The target was a transposase from Listeria: MDIVTNKIVVEKYNFETILEENGQIENKIELEVHEVEPIGGNEELMAKGKFFKITIPFVLALEKFRVDGRISRIVQVKDYFGQFSELAIPDVEGLSNPLIDYIKRLTYDVTEIAFDEPGISLDFNANHKS

The starting nanobody, numbered sequentially, was: EVQLLESGGGLVQAGDSLRLSCAASGRTVVLLEIGWFRQAPGKEREFVAAIRFILGQTYYADSVKGRFTISRDNAKNTVYLQMNSLKPEDTAIYYCAANGYILLGDDFPPEQFQYWGQGTQVTVSS

This is the structural model for those sequences.
């Protein structure tokens, strides 16, 4: 499926050091999607496929810190006029993975600076509790 | 409206294999997490296996590790549970469940899942 993407926007990235363990925070990643139009309502571009804004809200509370935020991008799916939820899973993953990568990169850099040690590499593929 | 439909259940002998399928249809939400649960007569529903999309994570209950494999068919938006070396204690109704979000961690309580199928019976005779 042919996809045209715009730049990734970090709408919010909030970092907080955890000084004492509090409550239960569900570590959560979501995918929000809205159909959008290109700037200026260009009919020629809109005829080439639907535009979507995809947003990944996240909350990650780990041992020493919490991060939360929102990262988004606008994409055009060429020759596609259906709902985003009807796209095949690999296409959704291809659109979403770069946003996940930004969460990892931001967290690595911020924790490196905040703790004055090598940054923390988030590993969403690992089971941290045996 | 999201609808999950399980298929592939049946009656088999111990040591046999079965493959269950979970097909999602009528999706108004992008599903990010799909799992399998099972419920034997007189017991509570228990976690079997799960797959998290966009993160590529798979998880298995200890009782099925090495015997069961969860996978997906990218072309059909279908999730499979391949069950090998079946035992009589695997006899249960198997349910597919799904979320439009991912809760990180390795604990999959049934009450945290948004969508459920109707179940498919798997019976393993000795």
């Amino acid at each position: 499926m042919d996809i045209v993407t715009n730049k990734i926007v970090v709408e919010k990235y909030n970092f907080e050091t955890i000084l004492e363990e509090n409550g239960q925070i569900e570590n959560k990643i979501e995918l929000e999607v809205h159909e959008v139009e290109p700037i200026g309502g260009n009919e020629e571009l809109m005829a080439k496929g639907k535009f979507f804004k995809i947003t990944i809200p996240f909350v990650l509370a780990l041992e020493k810190f919490r991060v939360d935020g929102r990262i988004s991008r606008i994409v055009q799916v060429k020759d596609y006029f259906g709902q985003f939820s009807e796209l095949a899973i690999p296409d959704v993953e291809g659109l979403s993975n770069p946003l996940i990568d930004y969460i990892k990169r931001l967290t690595y850099d911020v924790t490196e600076i905040a703790f004055d040690e090598p940054g923390i590499s988030l590993d969403f593929n690992a089971n941290h509790k045996s | 409206e999201v609808q999950l439909l399980e298929s592939g259940g049946g009656l088999v002998q111990a040591g046999d294999s079965l493959r269950l399928s979970c097909a999602a249809s009528g999706r108004t939400v992008v599903l990010l997490e799909i799992g399998w649960f099972r419920q034997a007569p007189g017991k509570e529903r228990e976690f079997v296996a799960a797959i998290r999309f966009i993160l590529g994570q798979t998880y298995y209950a200890d009782s099925v590790k090495g015997r069961f494999t969860i996978s997906r068919d990218n072309a059909k938006n279908t999730v499979y549970l391949q069950m090998n070396s079946l035992k009589p204690e695997d006899t249960a109704i198997y349910y597919c469940a799904a979320n439009g979000y991912i809760l990180l961690g390795d604990d999959f309580p049934p009450e945290q899942f948004q969508y459920w199928g109707q179940g498919t019976q798997v019976t393993v005779s000795s």

All structures and outcomes below come from a computational model and have not been verified by experiment.

## Mutant 1: Y101F, D106T

In the binder's CDR3, Tyr101 rested against target Lys28, and Asp106 against target Asn127. The pair was computed to be favorable and became the incumbent. Phe101 kept the Lys28 contact, while Thr106 had no lasting partner. Shedding a hydroxyl or a charge may have eased burial, but neither mutation was tested alone.

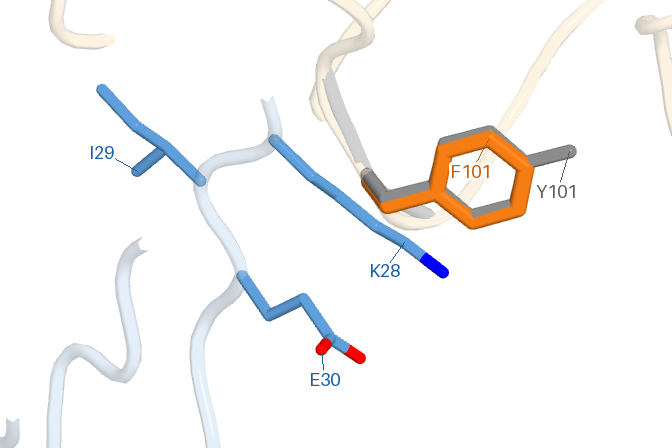
Y101F near target Lys28, Ile29 and Glu30, with the old side chain gray, the new one orange and target residues blue. Dashes in these pictures mark polar contacts in a single prediction; the description keeps to bonds found in a majority of the models.

## Mutant 2: L55H, F101L

Leu55 in CDR2 nestled among target Ile29, Ile100 and Phe124, while Phe101 met target Lys28. The mutant ranked far lower than the incumbent and could not be placed reliably. Polar histidine probably suited that hydrophobic patch poorly, though losing the ring at 101 may also have mattered.

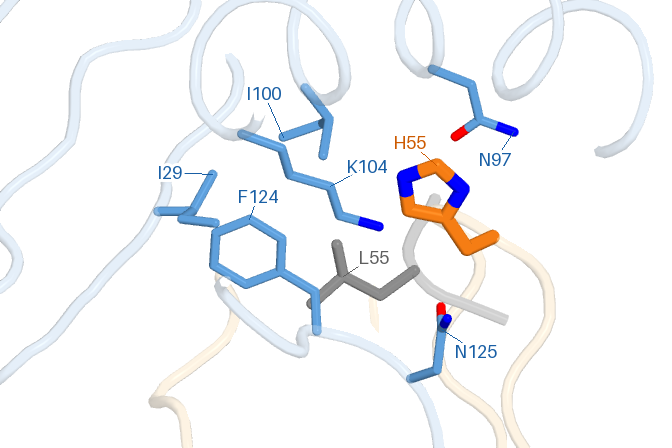
L55H near target Ile29, Ile100 and Phe124.

## Mutant 3: T28I, V30A, L55P

In CDR1, Thr28 grazed target Ser85, and Val30 sat against target Leu31, Phe84 and Ser85. Leu55 occupied its hydrophobic patch. These mutations were expected to reduce affinity sharply. No dependable binding mode emerged, perhaps because alanine and proline removed nonpolar bulk at two sites.

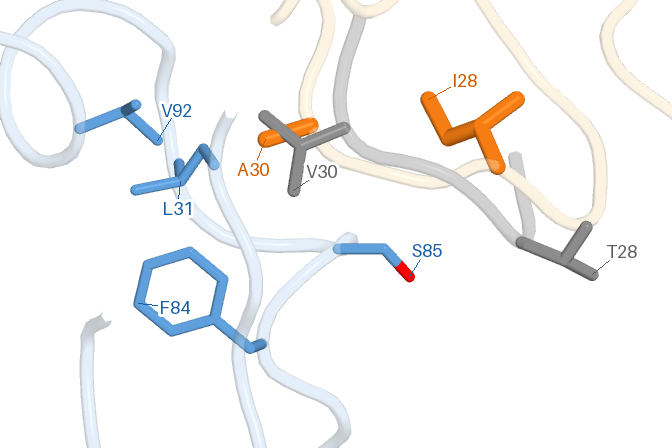
V30A and T28I with target Leu31, Phe84, Ser85 and Val92.

## Mutant 4: F53L, I54L, F101Y

In CDR2, Phe53 leaned on target Ile89, while Ile54 touched target Glu93, Ser96 and Ile100 and hydrogen-bonded through its backbone to Glu93. Phe101 lay against target Lys28. This combination underperformed in silico. Leu53 and Tyr101 kept their partners, but Leu54 retained only Glu93. Thinner packing or the restored hydroxyl could have been responsible.

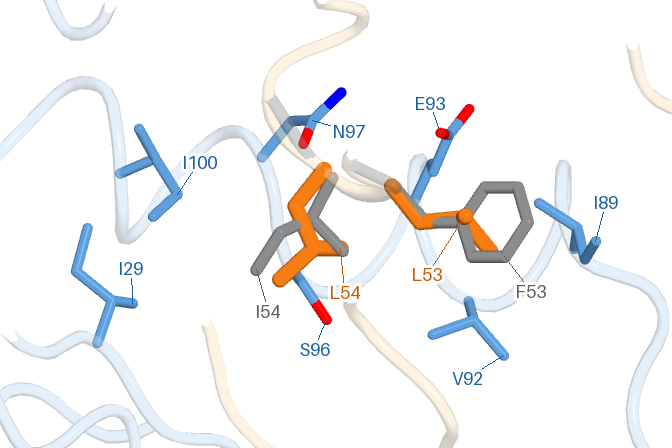
I54L and F53L near target Ile89, Glu93, Ser96 and Ile100.

## Mutant 5: T106E

The binder's Thr106 had no persistent contact with the target. Glutamate ranked about level with it, so the incumbent stayed. Glu106 only brushed target Ala126, suggesting a peripheral position that tolerated charge.

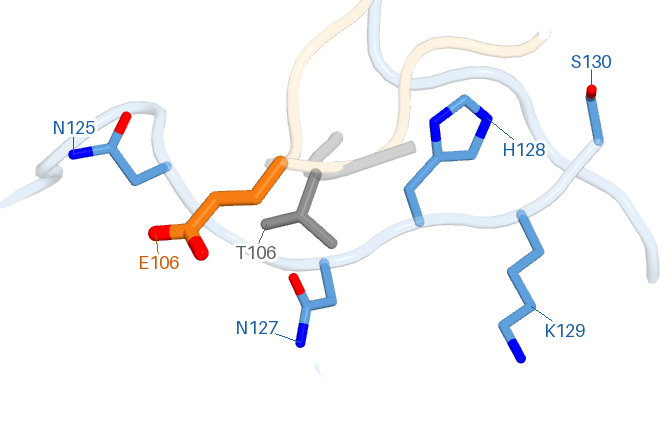
T106E near target Asn125, Asn127 and His128.

## Mutant 6: L32F

Leu32 in CDR1 pressed against target Leu31. Phenylalanine was computed to be strongly unfavorable, and the model found no convincing complex. The larger, rigid ring probably did not fit where leucine had.

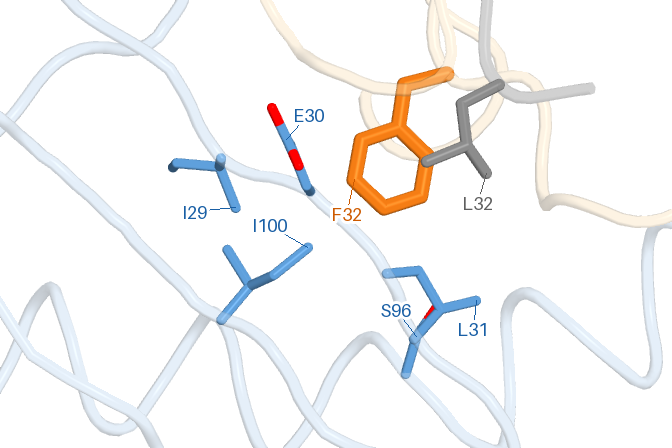
L32F with target Ile29, Glu30 and Leu31.

## Mutant 7: V29F

Val29 in CDR1 made only glancing contact with target Ser85. The mutant ranked lower, and its placement was uncertain. So light a contact did not explain the loss, although the added bulk might have disturbed the loop.

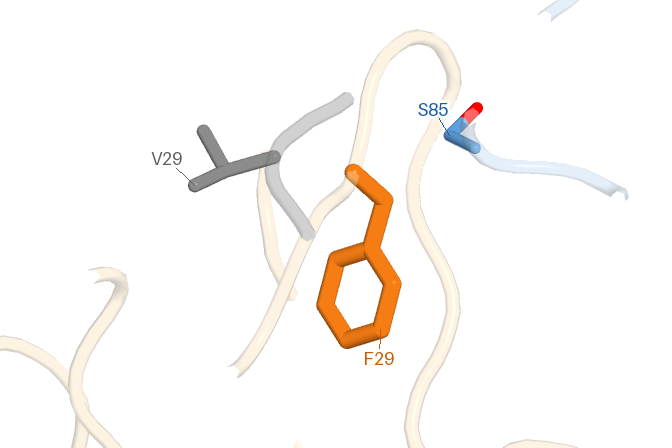
V29F beside target Ser85.

## Mutant 8: F53H

The binder's Phe53 lay against target Ile89. Histidine was expected to enhance affinity, and this mutant became the incumbent. His53 kept the Ile89 contact. Elsewhere in CDR2, Tyr59 gained a hydrogen bond to the backbone of target Asn125, while Gln57 lost its bond to that residue. A smaller, more polar ring may have let the loop settle differently.

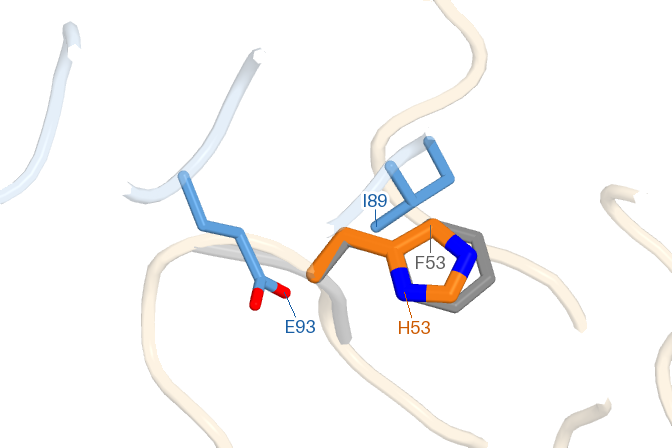
F53H with target Ile89 and Glu93.

## Mutant 9: T28G, Y59F, I102M

The binder's Thr28 skimmed target Gln83 and Ser85. Tyr59 touched target Asn125 and hydrogen-bonded to its backbone, and Ile102 in CDR3 shared a backbone hydrogen bond with target Ile29. The mutant underperformed badly in silico, with no trustworthy binding mode. Phenylalanine lacked tyrosine's hydrogen-bonding hydroxyl, but the other mutations could also have loosened their loops.

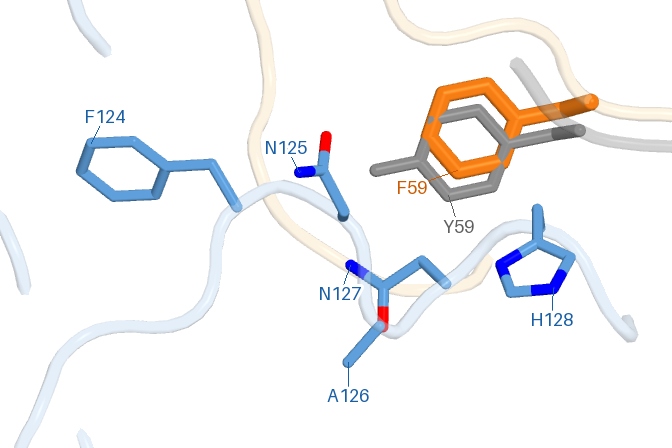
Y59F near target Phe124, Asn125 and Asn127.

## Mutant 10: V30D, I102V

The binder's Val30 contacted target Leu31, Phe84 and Ser85, while Ile102 paired with the backbone of target Ile29. A large reduction in affinity was expected, and the complex was poorly defined. Burying aspartate against nonpolar residues seemed the likelier cause, though valine's share remained unknown.

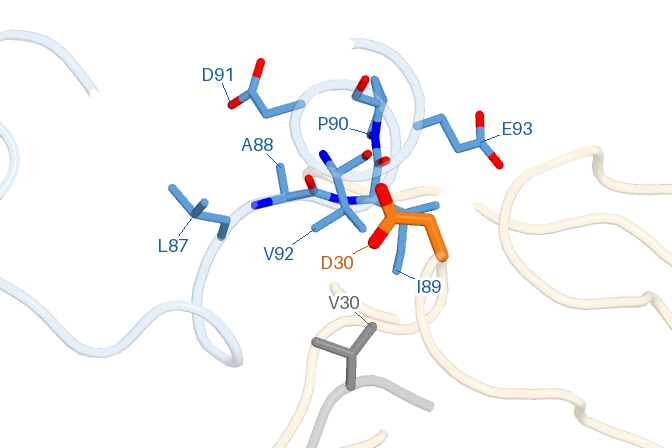
V30D laid onto the incumbent's pose, near target Leu87, Ile89 and Val92.

## Mutant 11: H53Y, L103N

The binder's His53 touched target Ile89, and Leu103 in CDR3 lay along target Glu26 and Lys28. The pair ranked much lower. Tyr53 still reached Ile89, but Asn103 merely grazed target Asn27, and the binder's Tyr59 lost its bond to the target Asn125 backbone. Asparagine probably could not replace leucine's packing against those long side chains, and the larger ring at 53 may have shifted CDR2.

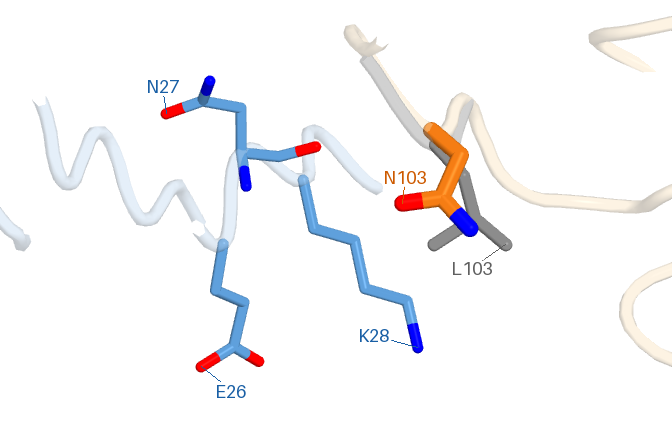
L103N with target Glu26, Asn27 and Lys28.

## Mutant 12: V29H, L31Q, I102L

In CDR1, Val29 and Leu31 lightly touched target Ser85 and Ile89, respectively. Ile102 made its backbone bond to target Ile29. The trio was computed to be highly unfavorable and yielded no reliable complex. The contacts offered little explanation, since leucine could in principle have made the same backbone bond.

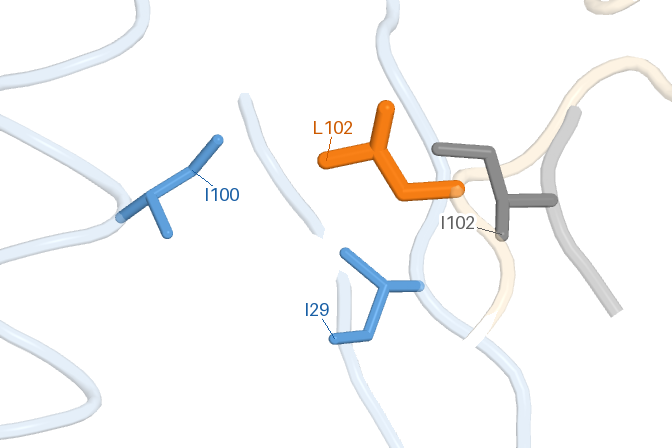
I102L with target Ile29 and Ile100.

## Mutant 13: F101W, L104D, T106S

In CDR3, Phe101 contacted target Lys28 and Glu30, and Thr106 brushed target Asn127. Leu104 sat against target Asn27, Ile29 and Phe124, bonding backbone to backbone with Asn27. In silico, the mutant fell far below the incumbent, and its position was unresolved. A charge in Leu104's largely hydrophobic site was a plausible cause, as was tryptophan's bulk.

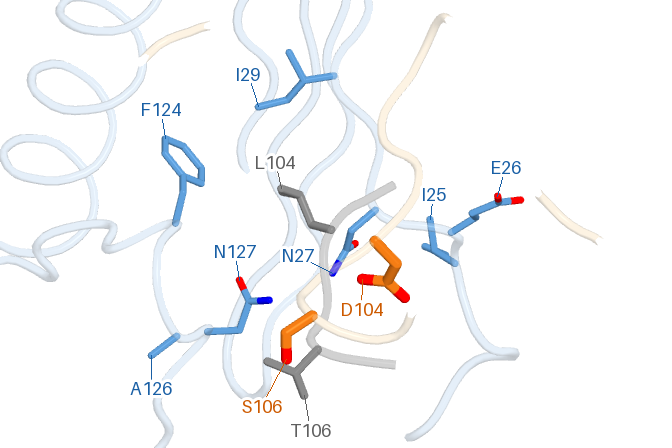
L104D and T106S laid onto the incumbent's pose, near target Asn27, Ile29, Phe124 and Asn127.

## Mutant 14: I54L, T58I, Q112D

The binder's Ile54 touched target Glu93 and Ser96, with a backbone hydrogen bond to Glu93. Thr58 in CDR2 and Gln112 in CDR3 had no regular target partners. The mutant outperformed the incumbent in silico and replaced it. Leu54 kept only the Glu93 interactions, Ile58 stayed clear of the target, and Asp112 lay near the like-charged target Glu26. The binder's Gln57 regained its hydrogen bond to target Asn125, while Tyr59 stopped packing against that residue. These contacts did not clearly explain the gain, and I54L had also appeared in the lower-ranked mutant 4.

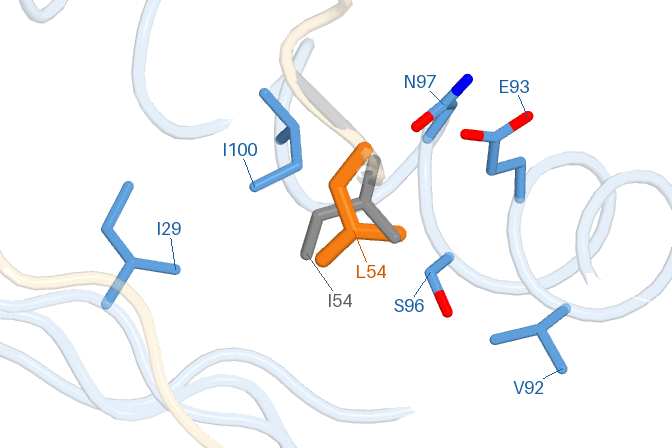
I54L near target Glu93, Ser96 and Ile100.

## Mutant 15: L32F, Y59W, T106N

The binder's Leu32 met target Leu31, Tyr59 hydrogen-bonded to target Asn125, and Thr106 skimmed target Asn125 and Asn127. The combination was computed to be very unfavorable, with no credible placement. L32F had done similar damage alone and could have accounted for this result.

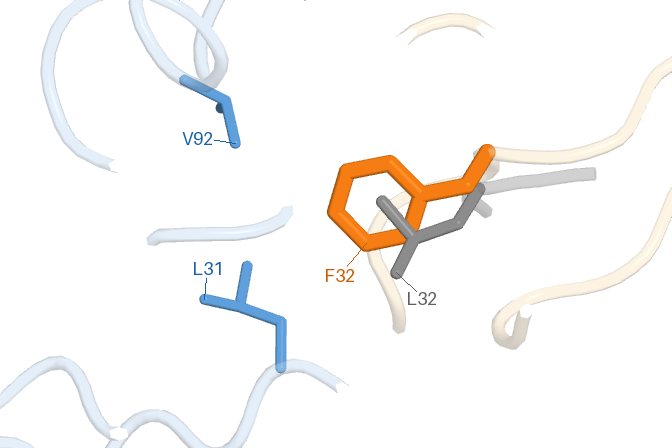
L32F with target Leu31 and Val92.

## The resulting design

Mutant 14 was the best overall, carrying F53H, I54L, T58I, Y101F, D106T and Q112D. It ranked far higher than the start, with a confidently predicted interface.

Its sequence was: EVQLLESGGGLVQAGDSLRLSCAASGRTVVLLEIGWFRQAPGKEREFVAAIRHLLGQIYYADSVKGRFTISRDNAKNTVYLQMNSLKPEDTAIYYCAANGFILLGTDFPPEDFQYWGQGTQVTVSS

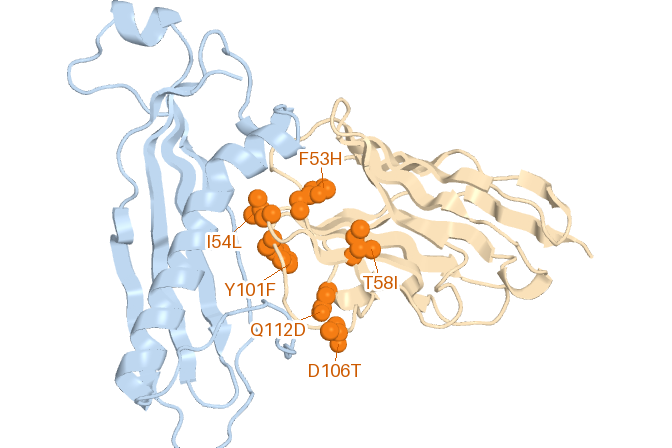
The final complex, with the target pale blue, the binder pale orange and the mutated side chains as orange spheres.

The predictions favored keeping aliphatic side chains at the binder's main packing sites: Val30 and Leu32 against target Leu31, Leu55 against target Ile29, Ile100 and Phe124, Leu103 along target Glu26 and Lys28, and Leu104 against target Phe124. They also favored histidine at binder position 53, beside target Ile89, and, less certainly, phenylalanine at 101.

Polar contacts framed this packing in the final model. The binder's Arg27 and Arg72 formed salt bridges with target Glu86 and Glu93, respectively, and its Gln57 and Tyr59 hydrogen-bonded to target Asn125. Binder Ile102, Leu104 and Gly105 made backbone bonds to target Ile29, Asn27 and Ala126.

Binder position 106 tolerated threonine or glutamate, but the predictions disfavored phenylalanine at 29 or 32. They also argued against smaller or polar residues at the aliphatic sites and against replacing Tyr59 or Ile102, although that evidence came only from combined mutations.